Researcher: This site on a DUF806 family protein from Bacillota mixes nonpolar side chains with charges of both signs and exposed loop backbone. How does an antibody Fv complement such a surface?

The target: MNEYDVFGFLNSDEINNYMNEIRGNEIDVPQIYTGTPDQGFIQNKNAPWIRITAIPGDEVTYADDKRLIEYPRVQIDFWILNYKVEELLKLEQMIYDKMFAHGFERYYKNHNRDVDMTDLQMVQGNFEYQGFSLNED

The starting design: VH: QVQLVQSGAEVKKPGSSVKVSCKASGYTTKVLVVHWVRQAPGQGLEWIGYIIPLLGEAEYNQKFKDKATITADESTNTAYMELSSLRSEDTAVYYCARLKNPPDYWGQGTLVTVSS VL: DIQMTQSPSTLSASVGDRVTITCSASSSVNNVHWYQQKPGKAPKLLIYTTSKLQSGVPARFSGSGSGTEFTLTISSLQPDDFATYYCHQDNYLPLTFGQGTKVEVK

Predicted starting complex, target first:
């Protein structure tokens, strides 16, 4: 599963520092998650934060000769205050650029009000790895 | 660099409506969030709402939901706020602002006076 | 809604005085921002993110605080500092301001 690889390259100084700038402080808990954060974390004052979710049904091709071609798909979400639109667009672009640099293309994006946290938008991007053969010859 | 220029003062009768404009001049980003803030005479600042002109999406303080309508015309880089069913307590200076910390940009204010 | 309550509402001071204004939020916020307003003019940002000075703001202004309690301090009041001051929070909608503190000549 490649969600942990995606965590590794999104968890950069560039992205973390920009999220801290948007928030106006550092937090002493993670701001990038590969699963659901604790319920106590999900608050306006902790925005922005990123969630990485693997998309089920990864495109995988394998053969008896151990050749494997993977086209994993991931969903990258982040939450941000509704009115921070310029910051939203910049963070979205930074995530896109990092994913693109690691061989992913975005095939879907969406900006939605969060139904439970009405002060926040959820910004969604779905990415597919434009894969290479993973076989070692 | 960025200036927010508002329409001039208005004197209105109770029951009427008024539309205040706020034009951004100078270079701005393609995505401008315009806030509206009012200040009644001798009173503090109250946030009314904002609009994202590119998206046409507005958000309101619940207190003003039935009083104010915020719109925008992206092609002219102008935001508008319309106040309906005016009453004397709507007399205030109305500011438009770009509350980006930092920098902030504020319009000069538009005095709306409601009197018979 | 986050209510921002400033203290005092009015403050009489002389040039050279140390002035402290407090701002109390009804629940925890990350930061407050401080504005100065003179009659007939729009508010002017002084301090953002609790303690950071806006460009061109004199060093006699400082801010501090966290959680629900925040302060603005003017270390040595100058004639240009007689004005009304507002704290502001932007963590929660609706955005809210304190009721203001008028600093006036004694």
């Amino acid at each position: 599963m490649n969600e942990y690889d995606v965590f590794g390259f999104l968890n950069s100084d560039e992205i973390n520092n920009y999220m801290n700038e948007i928030r106006g402080n550092e937090i002493d808990v993670p701001q990038i998650y590969t699963g659901t954060p604790d319920q106590g974390f999900i608050q306006n004052k902790n925005a922005p934060w990123i969630r990485i979710t693997a998309i089920p049904g990864d495109e995988v091709t394998y053969a008896d000769d151990k050749r494997l071609i993977e086209y994993p798909r991931v969903q990258i979400d982040f939450w941000i205050l509704n009115y921070k639109v310029e910051e939203l667009l910049k963070l979205e672009q930074m995530i896109y650029d990092k994913m693109f640099a690691h061989g992913f293309e975005r095939y879907y994006k969406n900006h939605n009000r969060d139904v439970d946290m009405t002060d926040l938008q959820m910004v969604q991007g779905n990415f597919e790895y434009q894969g290479f053969s993973l076989n070692e010859d | 660099q960025v200036q927010l220029v508002q329409s001039g003062a208005e004197v209105k009768k109770p029951g009427s409506s008024v539309k205040v404009s706020c034009k951004a001049s100078g270079y701005t980003t393609k995505v401008l969030v315009v806030h509206w803030v009012r200040q009644a005479p001798g009173q503090g600042l109250e946030w009314i709402g904002y609009i994202i002109p590119l998206l046409g999406e507005a958000e309101y303080n619940q207190k003003f939901k039935d009083k104010a309508t915020i719109t925008a015309d992206e092609s002219t880089n102008t935001a508008y706020m319309e106040l309906s069913s005016l009453r004397s307590e709507d007399t205030a200076v109305y500011y438009c602002a770009r509350l980006k910390n930092p920098p902030d940009y504020w319009g000069q204010g538009t005095l709306v006076t409601v009197s018979s | 809604d986050i209510q921002m309550t400033q203290s005092p509402s009015t403050l009489s001071a002389s040039v050279g005085d140390r002035v402290t204004i407090t701002c109390s939020a009804s629940s925890s916020v990350n930061n407050v921002h401080w504005y100065q307003q003179k009659p007939g003019k729009a508010p002017k940002l002084l301090i953002y993110t609790t303690s950071k000075l806006q460009s061109g703001v004199p060093a006699r202004f400082s801010g501090s605080g966290s959680g629900t309690e925040f302060t603005l301090t003017i270390s040595s009041l100058q004639p240009d500092d007689f004005a009304t001051y507002y704290c502001h929070q932007d963590n929660y909608l609706p955005l809210t301001f304190g009721q203001g503190t008028k600093v006036e000549v004694k």

Modeller: Every structure and binding effect here is computed, not measured. HC and LC mark the antibody's heavy and light chains, each numbered sequentially; unprefixed residues are the target's.

Researcher: How do HC arginine 98 to asparagine, HC lysine 100 to glutamate and LC aspartate 90 to lysine affect complex formation?

Modeller: It is predicted to be strongly disfavoured. No reliable pose emerges. The replacements remove salt bridges to Glu86 and reverse a charge against Tyr83, and any of them could be responsible.

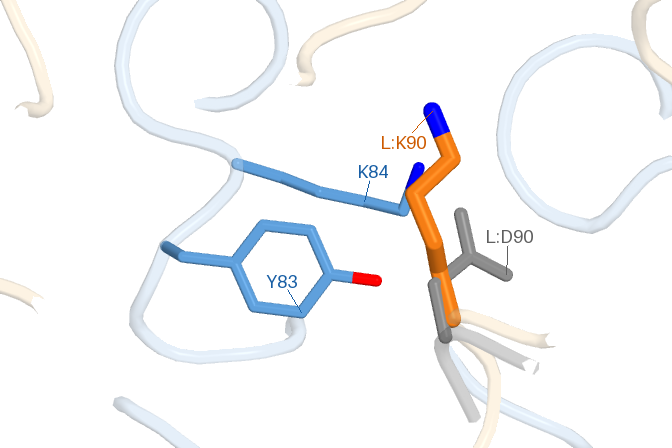
LC aspartate 90 (old, gray) to lysine (new, orange), with target Tyr83 and Lys84 (blue). These views use one predicted model apiece and draw its polar contacts as dashes; some don't hold up in repeat predictions, and the text doesn't count them.

Researcher: Tell me whether or not HC alanine 58 to glycine compromises binding.

Modeller: Predicted binding is intact, and about the same. Alanine makes no steady contact; glycine grazes Arg113, and HC Glu59 gains a hydrogen bond to Asn82. The starting design remains the baseline.

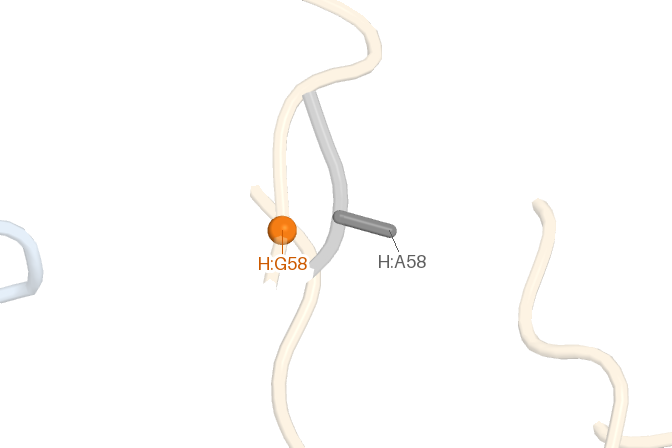
HC alanine 58 to glycine, with no target residue close enough to draw.

Researcher: Is binding preserved, improved or reduced with HC arginine 98 to threonine, LC aspartate 90 to threonine and LC leucine 95 to lysine?

Modeller: Greatly reduced in the prediction, with no dependable pose. Losing a Glu86 salt bridge and putting charge where leucine meets Tyr83 are both plausible causes.

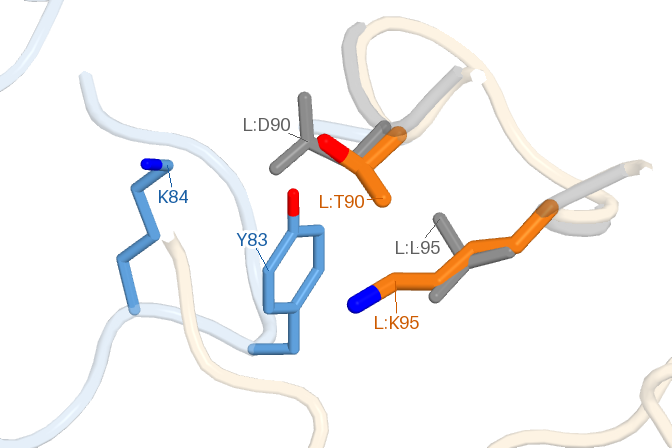
LC aspartate 90 to threonine and leucine 95 to lysine, overlaid on the earlier pose, with Tyr83 and Lys84.

Researcher: Does LC asparagine 31 to aspartate raise, lower or preserve binding?

Modeller: It raises predicted binding and becomes the baseline. A hydrogen bond to Gly24's backbone gives way to packing, and the acid may suit nearby Arg23. LC Asn30 shifts its packing from Lys45 to Arg23. Glu86 gains HC Leu32 and HC Asn101 as partners but loses its HC Lys100 salt bridge, while HC Val31 leaves Leu89.

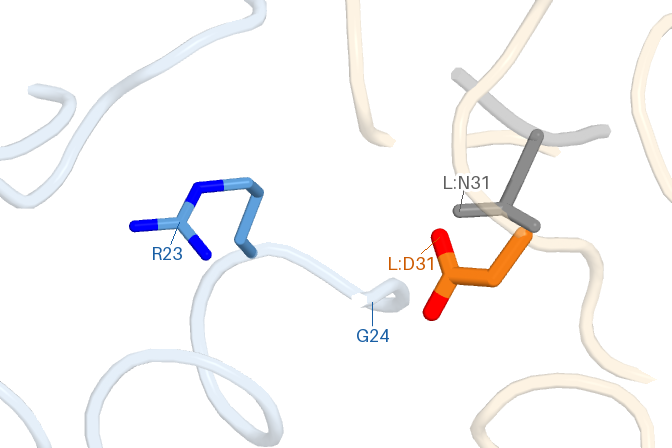
LC asparagine 31 to aspartate, with Arg23 and Gly24.

Researcher: Which way does affinity move with HC leucine 32 to asparagine?

Modeller: Predicted affinity moves sharply downward, and the pose is uncertain. Leucine rests against Val85 and Glu86, packing that a polar amide probably cannot supply.

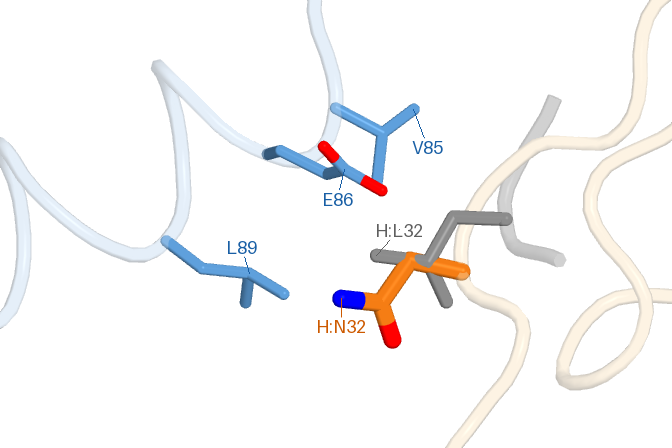
HC leucine 32 to asparagine, with Val85, Glu86 and Leu89.

Researcher: Categorise LC threonine 49 to aspartate: affinity-enhancing, reducing or neutral.

Modeller: Strongly affinity-reducing, as modelled, with no settled pose. Threonine lies against Gly24, and such close approach to backbone may leave a carboxylate poorly accommodated.

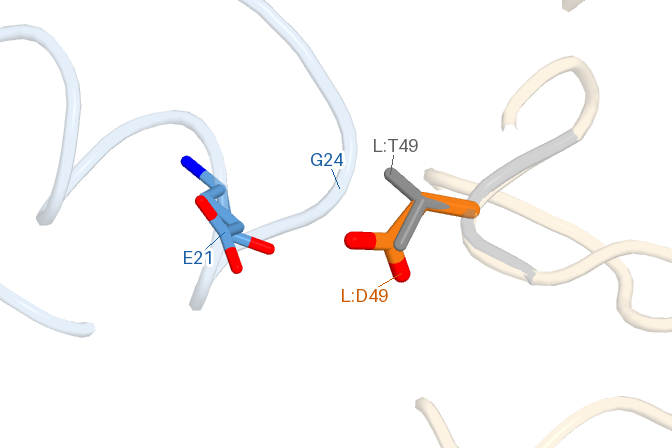
LC threonine 49 to aspartate, overlaid on the earlier pose, with Glu21 and Gly24.

Researcher: Predict complex formation with HC asparagine 101 to aspartate, LC asparagine 30 to lysine and LC asparagine 91 to histidine.

Modeller: It is predicted to be heavily disfavoured. The antibody docks differently, brushing Met1 and Thr34 to Thr36 and bonding to Asp58's backbone. Hydrogen bonds to Glu86, Arg23, Asn25 and Lys45 disappear, perhaps because like charges would meet in the old pose.

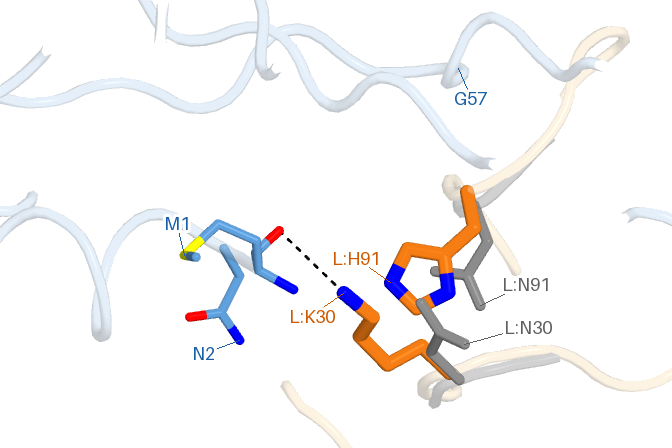
LC asparagine 30 to lysine and asparagine 91 to histidine, the old binder overlaid on the new pose, with Met1, Asn2 and Gly57.

Researcher: Tell me whether or not HC tyrosine 50 to asparagine, HC isoleucine 52 to leucine and HC asparagine 101 to tyrosine compromise binding.

Modeller: Predicted binding is severely compromised, leaving no trustworthy pose. This step alters partners of Tyr83, Val85 and Glu86 at once, so their effects cannot be separated.

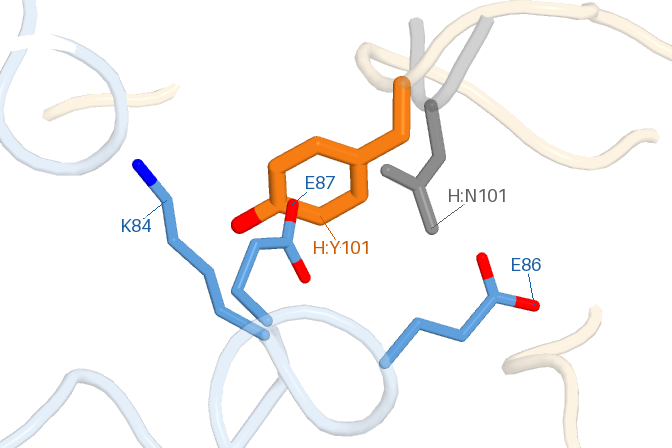
HC asparagine 101 to tyrosine, overlaid on the earlier pose, with Lys84, Glu86 and Glu87.

Researcher: Is binding preserved, improved or reduced following LC threonine 49 to leucine?

Modeller: Computed binding is greatly reduced, and the pose unresolved. Since both aspartate and leucine fare badly, the spot against Gly24 seems to suit threonine's small, neutral side chain.

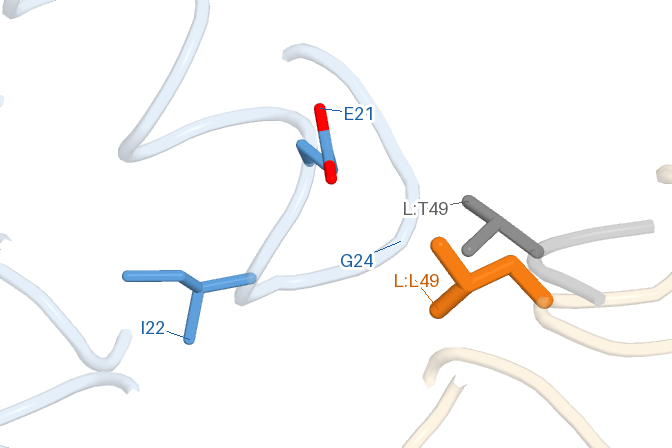
LC threonine 49 to leucine, with Glu21, Ile22 and Gly24.

Researcher: Does LC asparagine 91 to leucine raise, lower or preserve binding?

Modeller: It raises predicted binding and joins the baseline. Asparagine only skims Arg23, Leu81 and Tyr83. Leucine packs against Asn44 and Lys45, with a backbone hydrogen bond to Asn44, and LC Asn30 regains its Lys45 packing. A branched hydrocarbon apparently fills this space better.

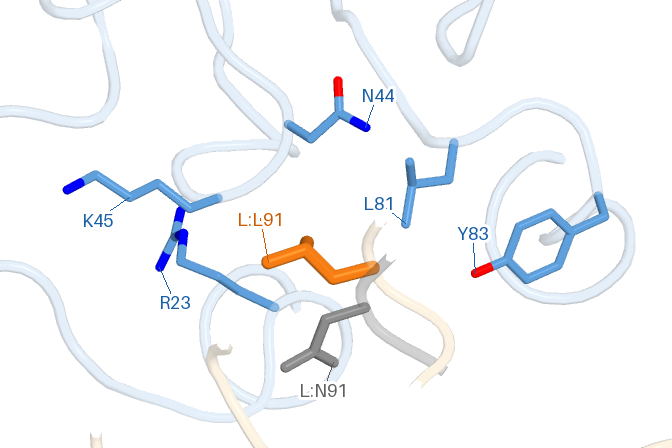
LC asparagine 91 to leucine, with Arg23, Asn44, Lys45, Leu81 and Tyr83.

Researcher: Which way does affinity move with LC asparagine 30 to tyrosine?

Modeller: Steeply downward in the prediction, without a credible pose. Asparagine hydrogen-bonds to the backbones of Arg23 and Lys45, a bridge that a bulky ring probably cannot reproduce.

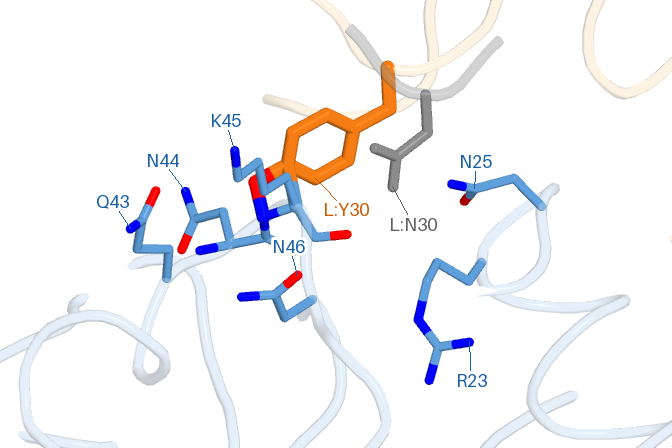
LC asparagine 30 to tyrosine, with Arg23, Asn25, Asn44 and Lys45.

Researcher: Categorise LC leucine 91 to glutamine.

Modeller: Strongly affinity-reducing, as computed, and the docking is uncertain. Leucine outperforms both amides here, suggesting that its nonpolar packing against Asn44 and Lys45 matters.

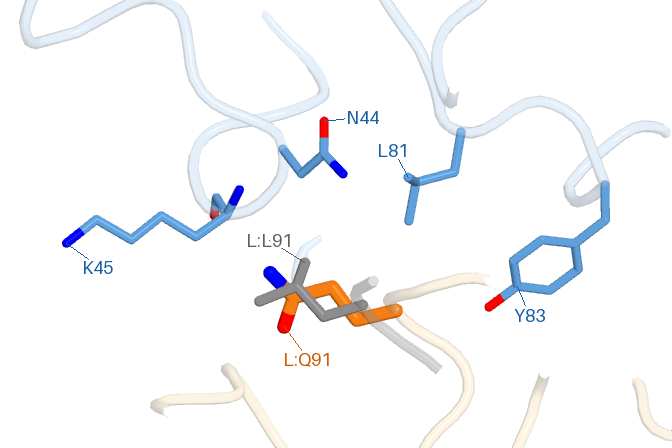
LC leucine 91 to glutamine, with Asn44, Lys45, Leu81 and Tyr83.

Researcher: Predict complex formation with HC valine 31 to alanine, HC leucine 55 to phenylalanine and LC aspartate 90 to glutamate.

Modeller: It is predicted to be favoured, and all three enter the baseline. Both HC positions, previously without steady contacts, now meet Val85. Alanine also touches Glu86, while HC Leu32 releases both residues. The longer glutamate keeps the Tyr83 contacts and reaches Lys84 for a salt bridge. No replacement can take sole credit.

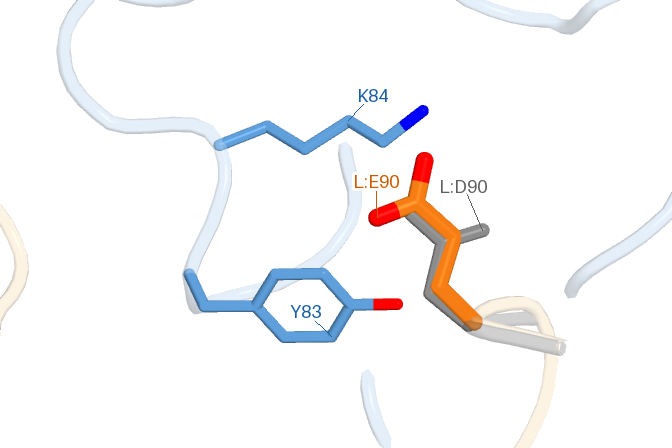
LC aspartate 90 to glutamate, with Tyr83 and Lys84.

Researcher: Tell me whether or not HC isoleucine 52 to valine, HC glutamate 57 to aspartate and LC leucine 95 to phenylalanine compromise binding.

Modeller: Predicted binding is intact but no better, so the baseline stands. Valine still meets Val85, and phenylalanine Tyr83. Salt bridges to Arg113 and Lys84 vanish, along with some neighbouring packing; the contacts don't explain why that costs so little.

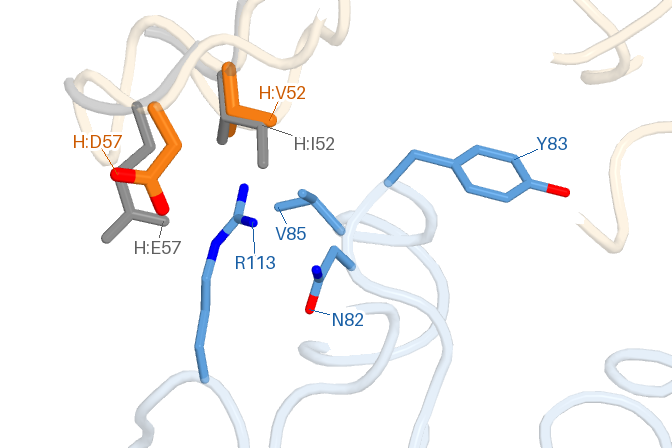
HC isoleucine 52 to valine and glutamate 57 to aspartate, with Asn82, Tyr83, Val85 and Arg113.

Researcher: Is binding preserved, improved or reduced following HC threonine 29 to serine?

Modeller: Preserved, as modelled, leaving the baseline unchanged. Either residue merely brushes Glu86, so threonine's methyl group seems dispensable.

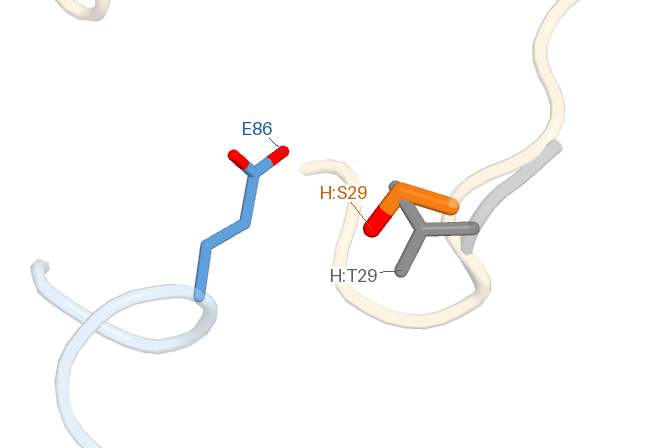
HC threonine 29 to serine, with Glu86.

Researcher: Do HC tyrosine 27 to glutamine, HC phenylalanine 55 to leucine and LC glutamate 90 to proline raise, lower or preserve binding?

Modeller: They greatly lower predicted binding, and no convincing pose remains. This step replaces a hydrogen-bond partner of Glu86, a ring against Val85 and the acid paired with Lys84. Proline may also distort the loop beside Tyr83.

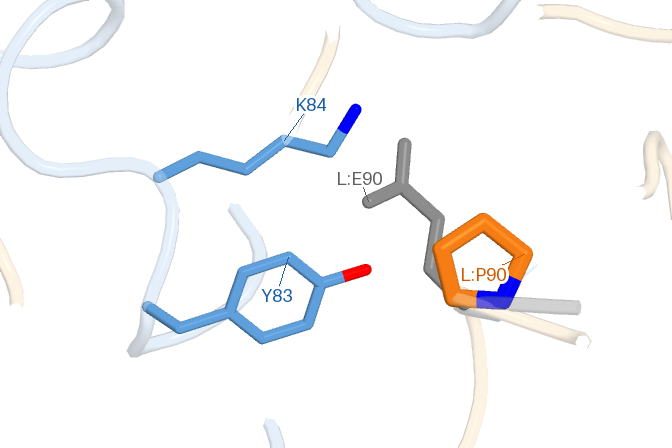
LC glutamate 90 to proline, with Tyr83 and Lys84.

Researcher: Which way does affinity move with HC glutamate 57 to tyrosine, LC aspartate 31 to leucine and LC leucine 93 to phenylalanine?

Modeller: Predicted affinity moves far downward. Yet tyrosine lies against Arg113 and hydrogen-bonds to Gln121, leucine meets Gly24, and HC Phe55 gains Leu88 and Gln121. LC Phe93 keeps the packing on Tyr83 and Asp119. Losing two acids, the Arg113 salt bridge and the backbone hydrogen bond to Asp119 may outweigh these gains.

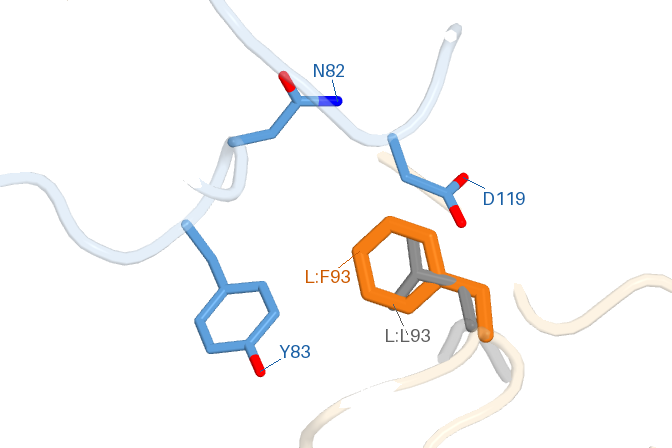
LC leucine 93 to phenylalanine, with Asn82, Tyr83 and Asp119.

Researcher: Which design is best overall?

Modeller: The one combining HC valine 31 to alanine, HC leucine 55 to phenylalanine, LC asparagine 31 to aspartate, LC aspartate 90 to glutamate and LC asparagine 91 to leucine. It is predicted to bind far better than the start, with a confidently modelled interface.

Its sequence: VH: QVQLVQSGAEVKKPGSSVKVSCKASGYTTKALVVHWVRQAPGQGLEWIGYIIPLFGEAEYNQKFKDKATITADESTNTAYMELSSLRSEDTAVYYCARLKNPPDYWGQGTLVTVSS VL: DIQMTQSPSTLSASVGDRVTITCSASSSVNDVHWYQQKPGKAPKLLIYTTSKLQSGVPARFSGSGSGTEFTLTISSLQPDDFATYYCHQELYLPLTFGQGTKVEVK

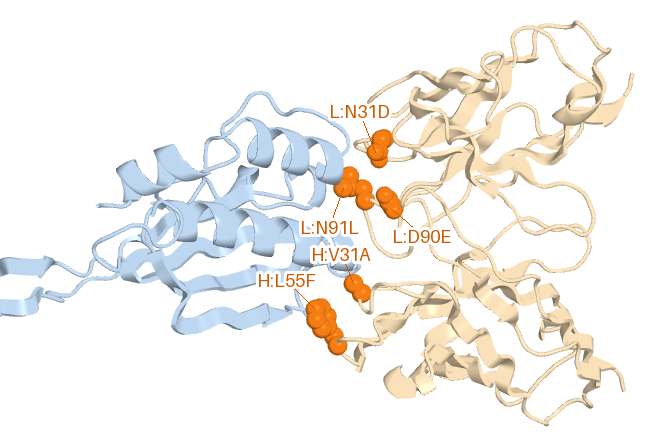
The final complex, target pale blue and binder pale orange, with side chains that differ from the start as orange spheres.

Researcher: What does this target want from a binder?

Modeller: The predictions favour nonpolar and aromatic cover for Tyr83 and Val85, from HC Ala31, Val33, Tyr50, Ile52 and Phe55 on one chain and LC Leu93 and Leu95 on the other. Around that core they favour matched polar partners: HC Arg98, HC Tyr27 and HC Asn101 for Glu86, LC Glu90 for Lys84 and HC Glu57 for Arg113, although one variant loses those last two salt bridges without evident cost.

Near Arg23 and Gly24 they favour compact polar residues, namely LC Asn30, LC Asp31 and LC Thr49, and against Asn44 and Lys45, the nonpolar LC Leu91. They disfavour a bulky ring at LC 30, aspartate or leucine at LC 49, amides at LC 91 or HC 32, and combinations that strip Glu86 of partners or trade acids for extra packing.